# Fitting a helical minibinder to the strands of 8-oxo-dGTP diphosphatase

The surface covered by this binder consisted mostly of β-strand, with small hydrophobic and polar side chains along its length and a few charged groups nearby. It belonged to a bacterial 8-oxo-dGTP diphosphatase, an enzyme that breaks down an oxidized nucleotide. The binder was an 82-residue miniprotein that met this surface with two helices.

Target sequence: MITVVAAIIRQDNTILLTRRKQGQWLAGYWEFPGSKLEDVETLQACLEREIHEELRLTVQAGDVVSTNIHTYDHATIRLVALETTIKEGSPVLTVHDDMAWVPVSRLLNYQLAPADIPVAQMLADR

Starting binder: NILKAKKAEAKKELKRLIDAYNKYKAGKFKVIRLARRNADDPELQKYLAGIREGYDIILDYLIERIEEVLEEIKELEELIAQ

Predicted complex (target, then binder):
């Protein structure tokens, strides 16, 4: 089972979603930005490093706010979502092809990757 | 055949276990949020800590079972491919 760390990055009453680029699995699907956890890192360290690489943001990872397991065709993932605070910078796309600051009430209007849907549901229900 | 039938049953069990895990994990997070909103109530904190421990026992069991079933599916796939 693969662990994926995802960032819940807030700006005012909106949350950052990013869209997977063409040529990737689930191209065109929206997701909370994140990455596969590597063996030598904590959840927070992994998230902070990956957000800097993918979005050029300096962030501070906070508490885990959601965990769910999802099975895709040939992989089962555990998606761990962390509250995330921007310390410095504005998002710059390096690996995604789009981004949006989305009001919490509208997260489910986006075509989210299947594993991200329960995270969006939890956020919308709060 | 028997191997394909065993794989299908394991996949059904996997789905059931994952659904249970996600349900119980969501429940645990609701308890965590309630505890955070009531940080100044020590009797409630003690009660909610007990509830979270109960969730952890169930969730640890479910993770163990999920990993076992994932390994079983992998082994069956290897046998079917022979």
């Amino acid at each position: 089972m693969i662990t994926v760390v995802a960032a819940i990055i807030r700006q005012d009453n909106t949350i950052l979603l990013t869209r997977r680029k063409q040529g990737q699995w689930l191209a065109g699907y929206w997701e909370f930005p994140g990455s596969k956890l590597e063996d030598v890192e904590t959840l927070q360290a992994c998230l902070e490093r990956e957000i800097h690489e993918e979005l050029r943001l300096t962030v501070q990872a906070g508490d885990v706010v959601s965990t769910n397991i999802h099975t895709y065709d040939h992989a089962t993932i555990r998606l761990v979502a962390l509250e995330t605070t921007i310390k410095e910078g504005s998002p710059v796309l390096t690996v995604h092809d789009d981004m949006a600051w989305v009001p919490v009430s509208r997260l489910l209007n986006y075509q989210l990757a299947p594993a991200d849907i329960p995270v969006a549901q939890m956020l919308a229900d709060r | 055949n028997i191997l394909k039938a065993k794989k299908a049953e394991a996949k059904k069990e996997l789905k059931r276990l994952i659904d249970a895990y996600n349900k119980y994990k969501a429940g645990k997070f609701k308890v965590i949020r309630l505890a955070r909103r009531n940080a100044d109530d020590p009797e409630l904190q003690k009660y909610l800590a007990g509830i979270r421990e109960g969730y952890d026992i169930i969730l640890d069991y479910l993770i163990e079972r999920i990993e076992e079933v994932l390994e079983e599916i992998k082994e069956l796939e290897e046998l079917i491919a022979q």

Every structure and outcome described here came from computational prediction, and binding was never measured. A script chose the mutations and made each candidate from the template, meaning the best design up to that point.

## Where the two helices met the strands

The first candidate was K25→R + I63→L. On binder helix 1, K25 rested against target T67, while I63 on helix 2 only grazed target M1, I69 and R78. The pair was predicted to impair binding severely. Both new side chains kept the old contacts, although binder R36 now lay close to target R126. Repulsion between those positive charges may have contributed, but neither mutation could be singled out.

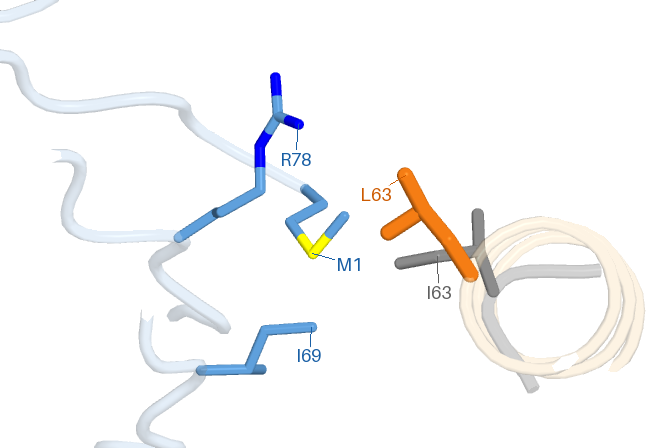
Binder mutation I63→L, with the old side chain in gray, the new one in orange, and target M1, I69 and R78 in blue. The close-ups each come from a single predicted structure, whose polar contacts are dashed; a bond that most other predictions lack is treated as absent in the text.

## Helix 1 along target V64 to T67

In the template, the ring of binder F29 lay across target V64, V65, S66 and T67. With F29→S, the design scored far below the template. Serine made no lasting contact with the target, probably because it was too short and polar to cover this stretch.

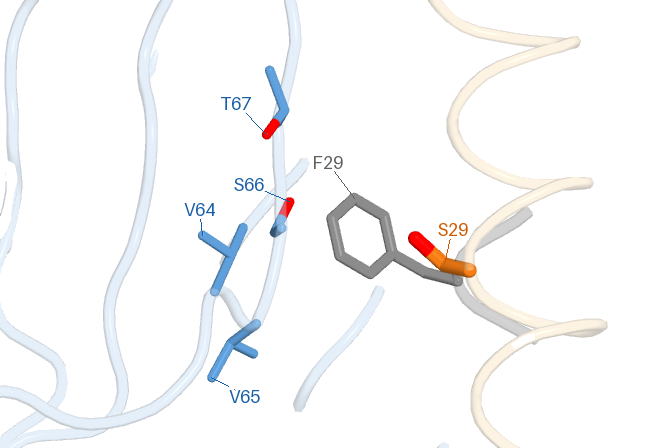
F29→S beside target V64, V65, S66 and T67.

F29→A + R33→M removed the same ring and also replaced a helix 1 arginine that leaned on target R126. This candidate was a much poorer predicted binder. Methionine still met R126, but alanine had no stable partner, and the salt bridge between binder R36 and target D63 disappeared. Given the serine result, losing the ring was a likely cause.

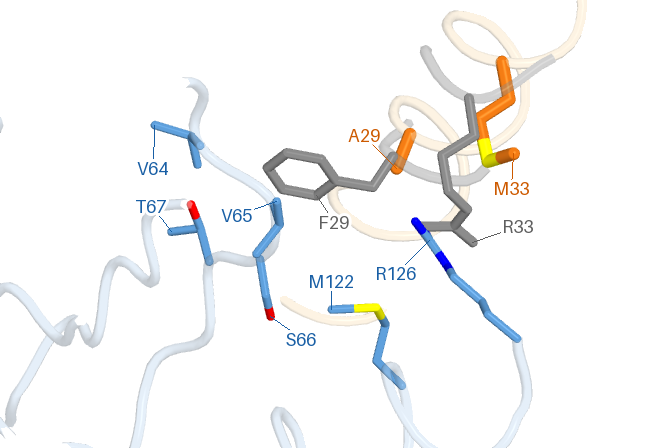
F29→A + R33→M with target V64 to T67, M122 and R126.

F29→Y added just a hydroxyl to the ring covering target V64 to T67. The design was predicted to bind far more weakly. Tyrosine only brushed V64 and T67, and binder R36 lost its salt bridge to target D63. An aromatic ring was evidently not enough, and accommodating the hydroxyl may have shifted the helix.

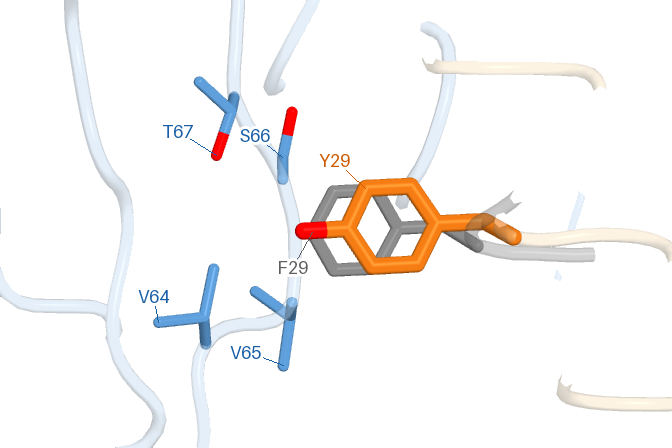
F29→Y against target V64 to T67.

Next, F29→L offered the same stretch a smaller, nonaromatic hydrophobic side chain. It was inferior by the score, though less so than serine or tyrosine. Leucine settled against target S66 alone, which suggested that it supplied suitable chemistry over too small an area.

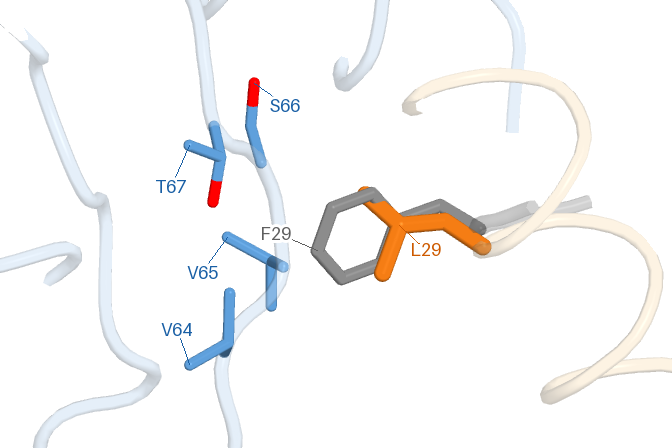
F29→L next to target V64 to T67.

K15→Q changed a lysine earlier in helix 1 that had no regular contact with the target. This mutation was predicted to improve binding, and the candidate became the template. Glutamine made no regular contact either, so the interface contacts did not explain the gain.

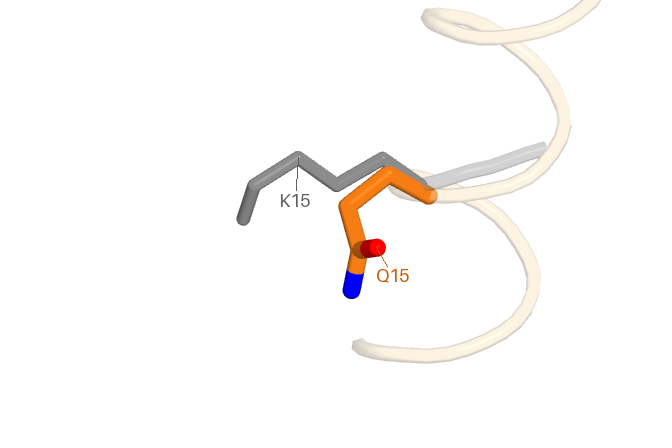
K15→Q, with no target residue near enough to draw.

F29→Y + E67→I changed both the ring over target V64 to T67 and a helix 2 glutamate that touched target M1. The candidate scored far below the new template. Tyrosine sat against target V65 and S66, isoleucine had no persistent contact, and binder R36 let go of target D63 altogether. Tyrosine had already been costly alone, so the share due to isoleucine was unclear.

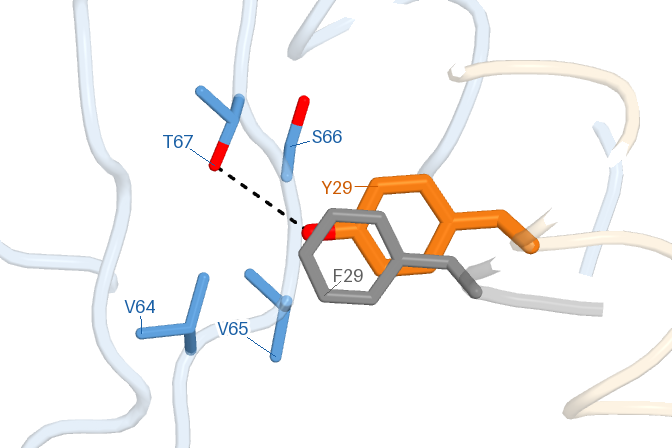
The F29→Y mutation of this pair, with target V64 to T67.

In L14→A + F29→Y, the same ring change accompanied the shortening of a helix 1 leucine that skimmed target T71 and T76. Predicted binding was much weaker. Alanine lost those light contacts, and binder R36 no longer nestled against target D63. Tyrosine touched target V64 and S66 and formed a hydrogen bond to T67, which apparently could not offset the losses.

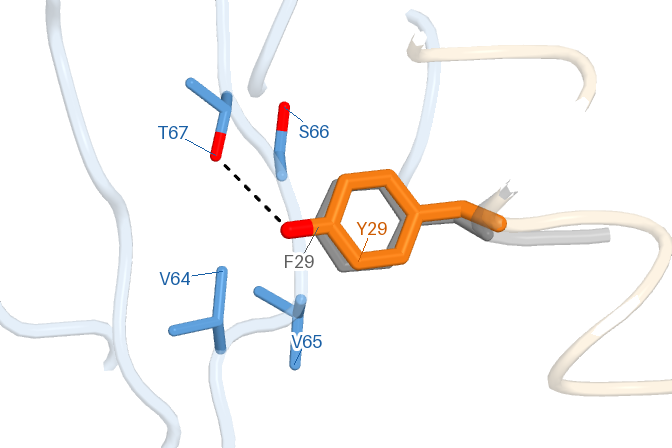
F29→Y in this candidate, alongside target V64 to T67.

## Target D63 and the binder surface beyond the contact

K28→M + R36→K altered two helix 1 residues. K28 had no consistent target partner, whereas R36 lay against target D63 and formed a salt bridge with it. The candidate was a better predicted binder, and both mutations joined Q15 in the template. Lysine kept the salt bridge without arginine's additional packing, and methionine stayed off the target. A positive charge thus seemed sufficient opposite D63, although either mutation could have produced the gain.

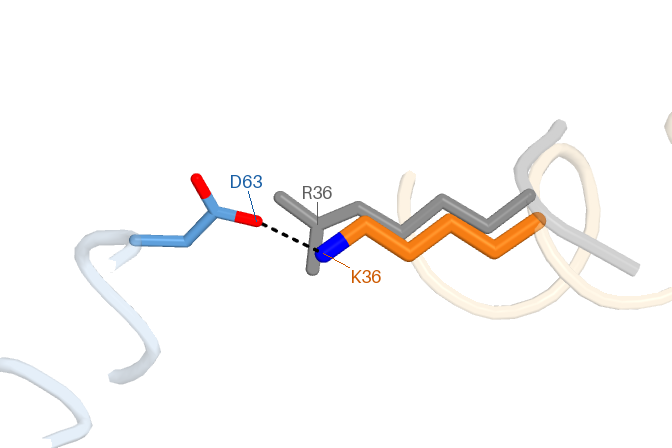
R36→K opposite target D63.

I51→K put a charge on helix 2, at a position that did not engage the target. It scored about level with the template and was not kept. The lysine also made no lasting contact, consistent with a site outside the interface.

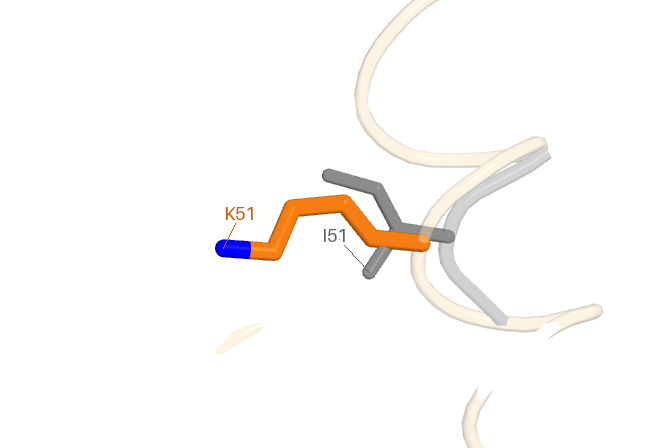
I51→K, with no target residue within drawing distance.

## Around target N68 and I69

L14→W + N22→Q enlarged two helix 1 side chains. L14 lightly touched target T71 and T76, while N22 rested on target N68 and hydrogen-bonded to the backbone of I69. The result was far inferior by the score, and the binder could not be placed reliably on the target. Tryptophan may have been too bulky, or glutamine too long for the backbone hydrogen bond, but neither idea was tested separately.

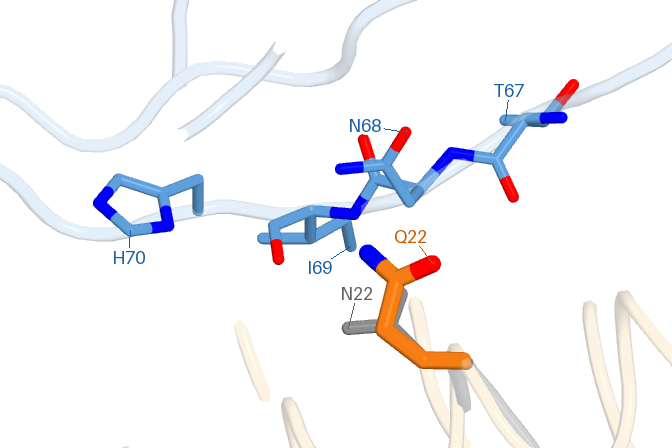
N22→Q overlaid on the template's pose, with target T67, N68, I69 and H70.

## The strand-facing side and its surroundings

F29→I + R37→H exchanged the ring spanning target V64 to T67, along with a helix 1 arginine that had no regular target contact. The candidate scored below the template. Isoleucine reached target V64, V65 and S66 but missed T67, and histidine found no partner. As with leucine, an aliphatic side chain appeared to be only a partial substitute for phenylalanine.

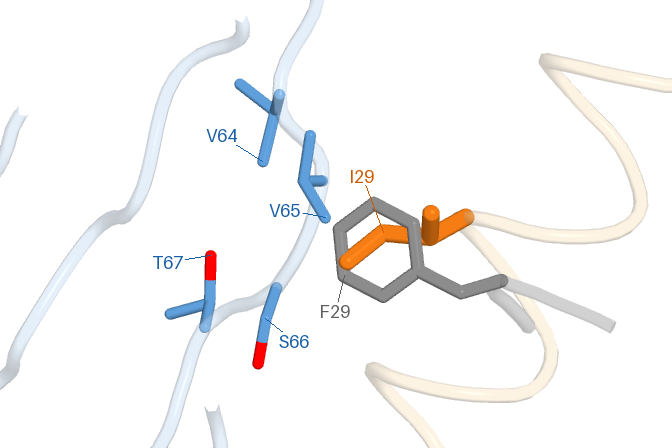
F29→I over target V64 to T67.

On helix 2, E64→S removed a charge that made no sustained contact with the target. Predicted binding was essentially unchanged, and the template kept its glutamate. Serine likewise stayed clear, so the interface probably depended little on this position.

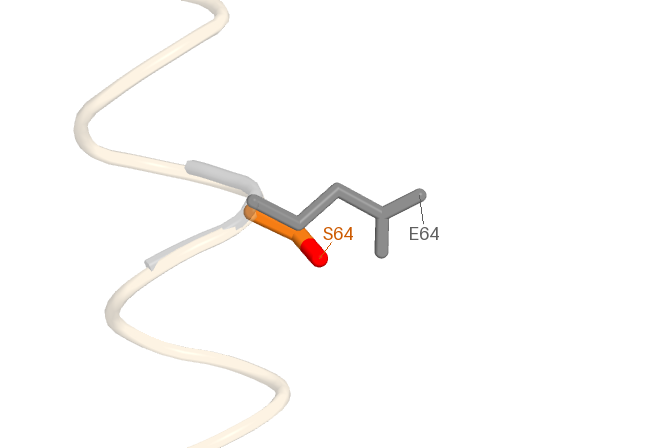
E64→S, with no target residue close enough to show.

F29→K + I66→K put lysines in place of the ring on target V64 to T67 and a helix 2 isoleucine that grazed target M1 and I69. The pair was predicted to impair binding greatly, and no dependable arrangement of the complex emerged. Burying charges against largely uncharged surface is usually costly, which offered a plausible reason.

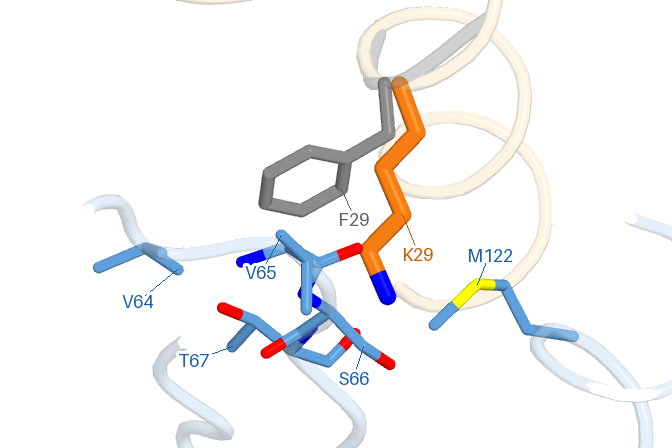
F29→K superimposed on the template's pose, with target V64 to T67 and M122.

## The side chains near target T67, I69 and M1

K25→A + I63→V shortened the binder lysine resting on target T67 and the isoleucine that brushed target M1, I69 and R78. This candidate was predicted to bind more tightly and became the template. Alanine only skimmed T67, and valine only skimmed M1 and R78, but their neighbors gained contacts. Binder Y21 hydrogen-bonded to target T67 and packed against N68, while binder E67 hydrogen-bonded to the backbone of target M1. The smaller side chains may have let the helices settle more snugly, though their separate contributions were unknown.

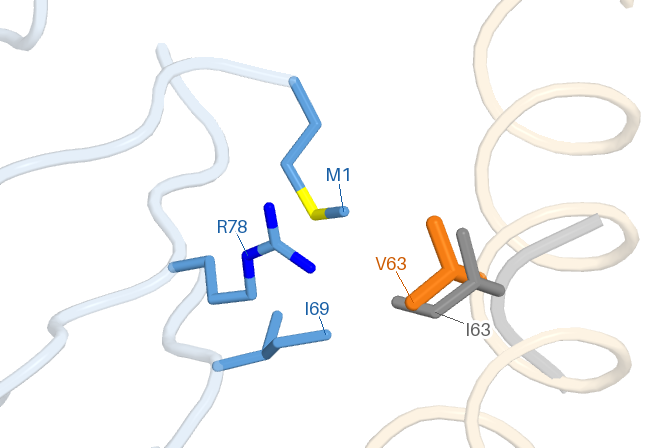
I63→V near target M1, I69 and R78.

A25→F + R33→K placed a large ring where alanine just reached target T67, and swapped the arginine lying against the similarly charged target R126. The design scored far below the template. The new ring contacted target S66 and T67, while lysine scarcely reached R126. Meanwhile, binder Y21 lost its hydrogen bond to target T67 and its packing on N68, and binder F29 lost target V64. Bulk at position 25 may have displaced these neighbors, although the lysine could also have mattered.

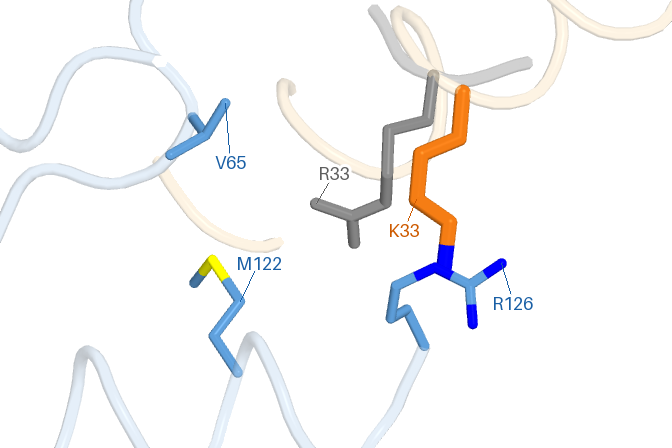
R33→K with target V65, M122 and R126.

Y21→I + R33→L replaced the helix 1 tyrosine that covered target T67, N68 and I69 and hydrogen-bonded to T67, together with the arginine beside target R126. This was a far poorer predicted binder, with no trustworthy placement on the target. Losing the tyrosine's ring and hydroxyl was a reasonable suspect, but its effect could not be separated from that of the leucine.

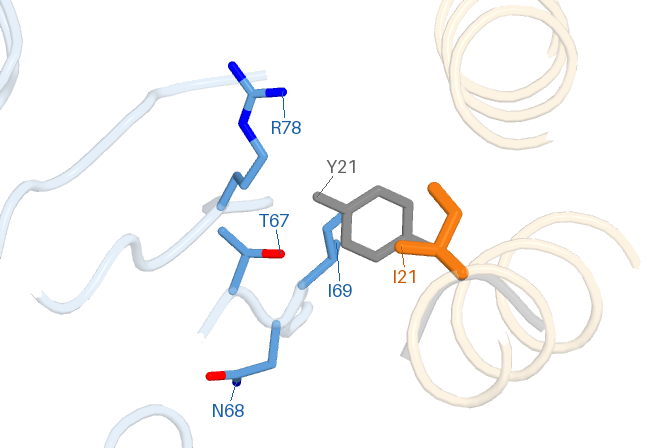
Y21→I laid over the template's pose, with target T67, N68, I69 and R78.

I18→V + K23→T trimmed a helix 1 isoleucine that sat on target I69 and changed a lysine with no regular target contact. The candidate was roughly equal by the score, so the template stayed. Valine still met I69 and threonine remained off the target, while binder I66 and E67 lost their packing against target M1. The smaller hydrophobic side chain seemed adequate at position 18.

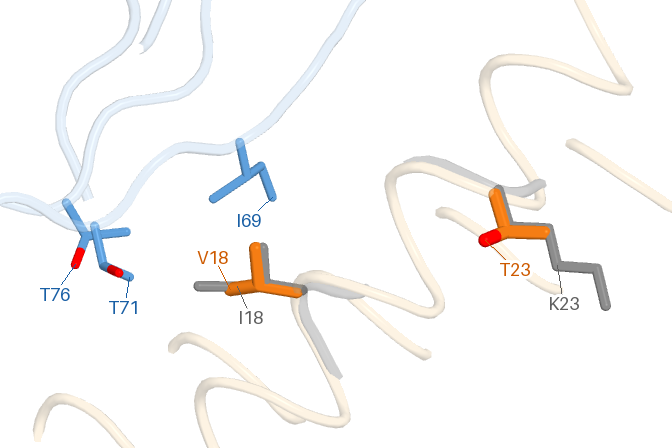
I18→V + K23→T with target I69, T71 and T76.

## The interface as a whole

The best design carried K15→Q + K25→A + K28→M + R36→K + I63→V and was predicted to bind far more tightly than the starting binder. Its interface was modelled with confidence.

Final binder: NILKAKKAEAKKELQRLIDAYNKYAAGMFKVIRLAKRNADDPELQKYLAGIREGYDIILDYLVERIEEVLEEIKELEELIAQ

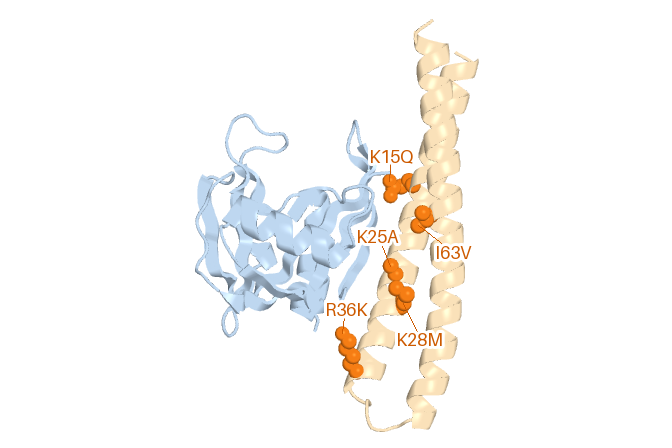
The final complex, with the target in pale blue, the binder in pale orange, and side chains that differ from the start as orange spheres.

The predictions most clearly favored phenylalanine at binder position 29, spread across target V64 to T67. Every candidate that replaced it scored lower, with leucine and isoleucine variants losing least. The best design also used Y21 for packing and a hydrogen bond to target T67, and N22 for a hydrogen bond to the backbone of target I69, although both were changed only in paired mutations.

Around that center, the predictions accepted isoleucine or valine at position 18 against target I69, and arginine or lysine at 36 opposite target D63. On helix 2, binder I66, E67 and L70 covered target M1, with L70 also reaching target T76. Small side chains at binder positions 25 and 63 were favored as a pair.

The predictions argued against tiny or polar residues at position 29, even tyrosine. With less certainty, they disfavored bulk at 25 and lysines at 29 and 66 together. They also gave no support for replacing binder R33: despite the like charge of target R126, every candidate that changed it scored far lower, though always alongside another interface mutation.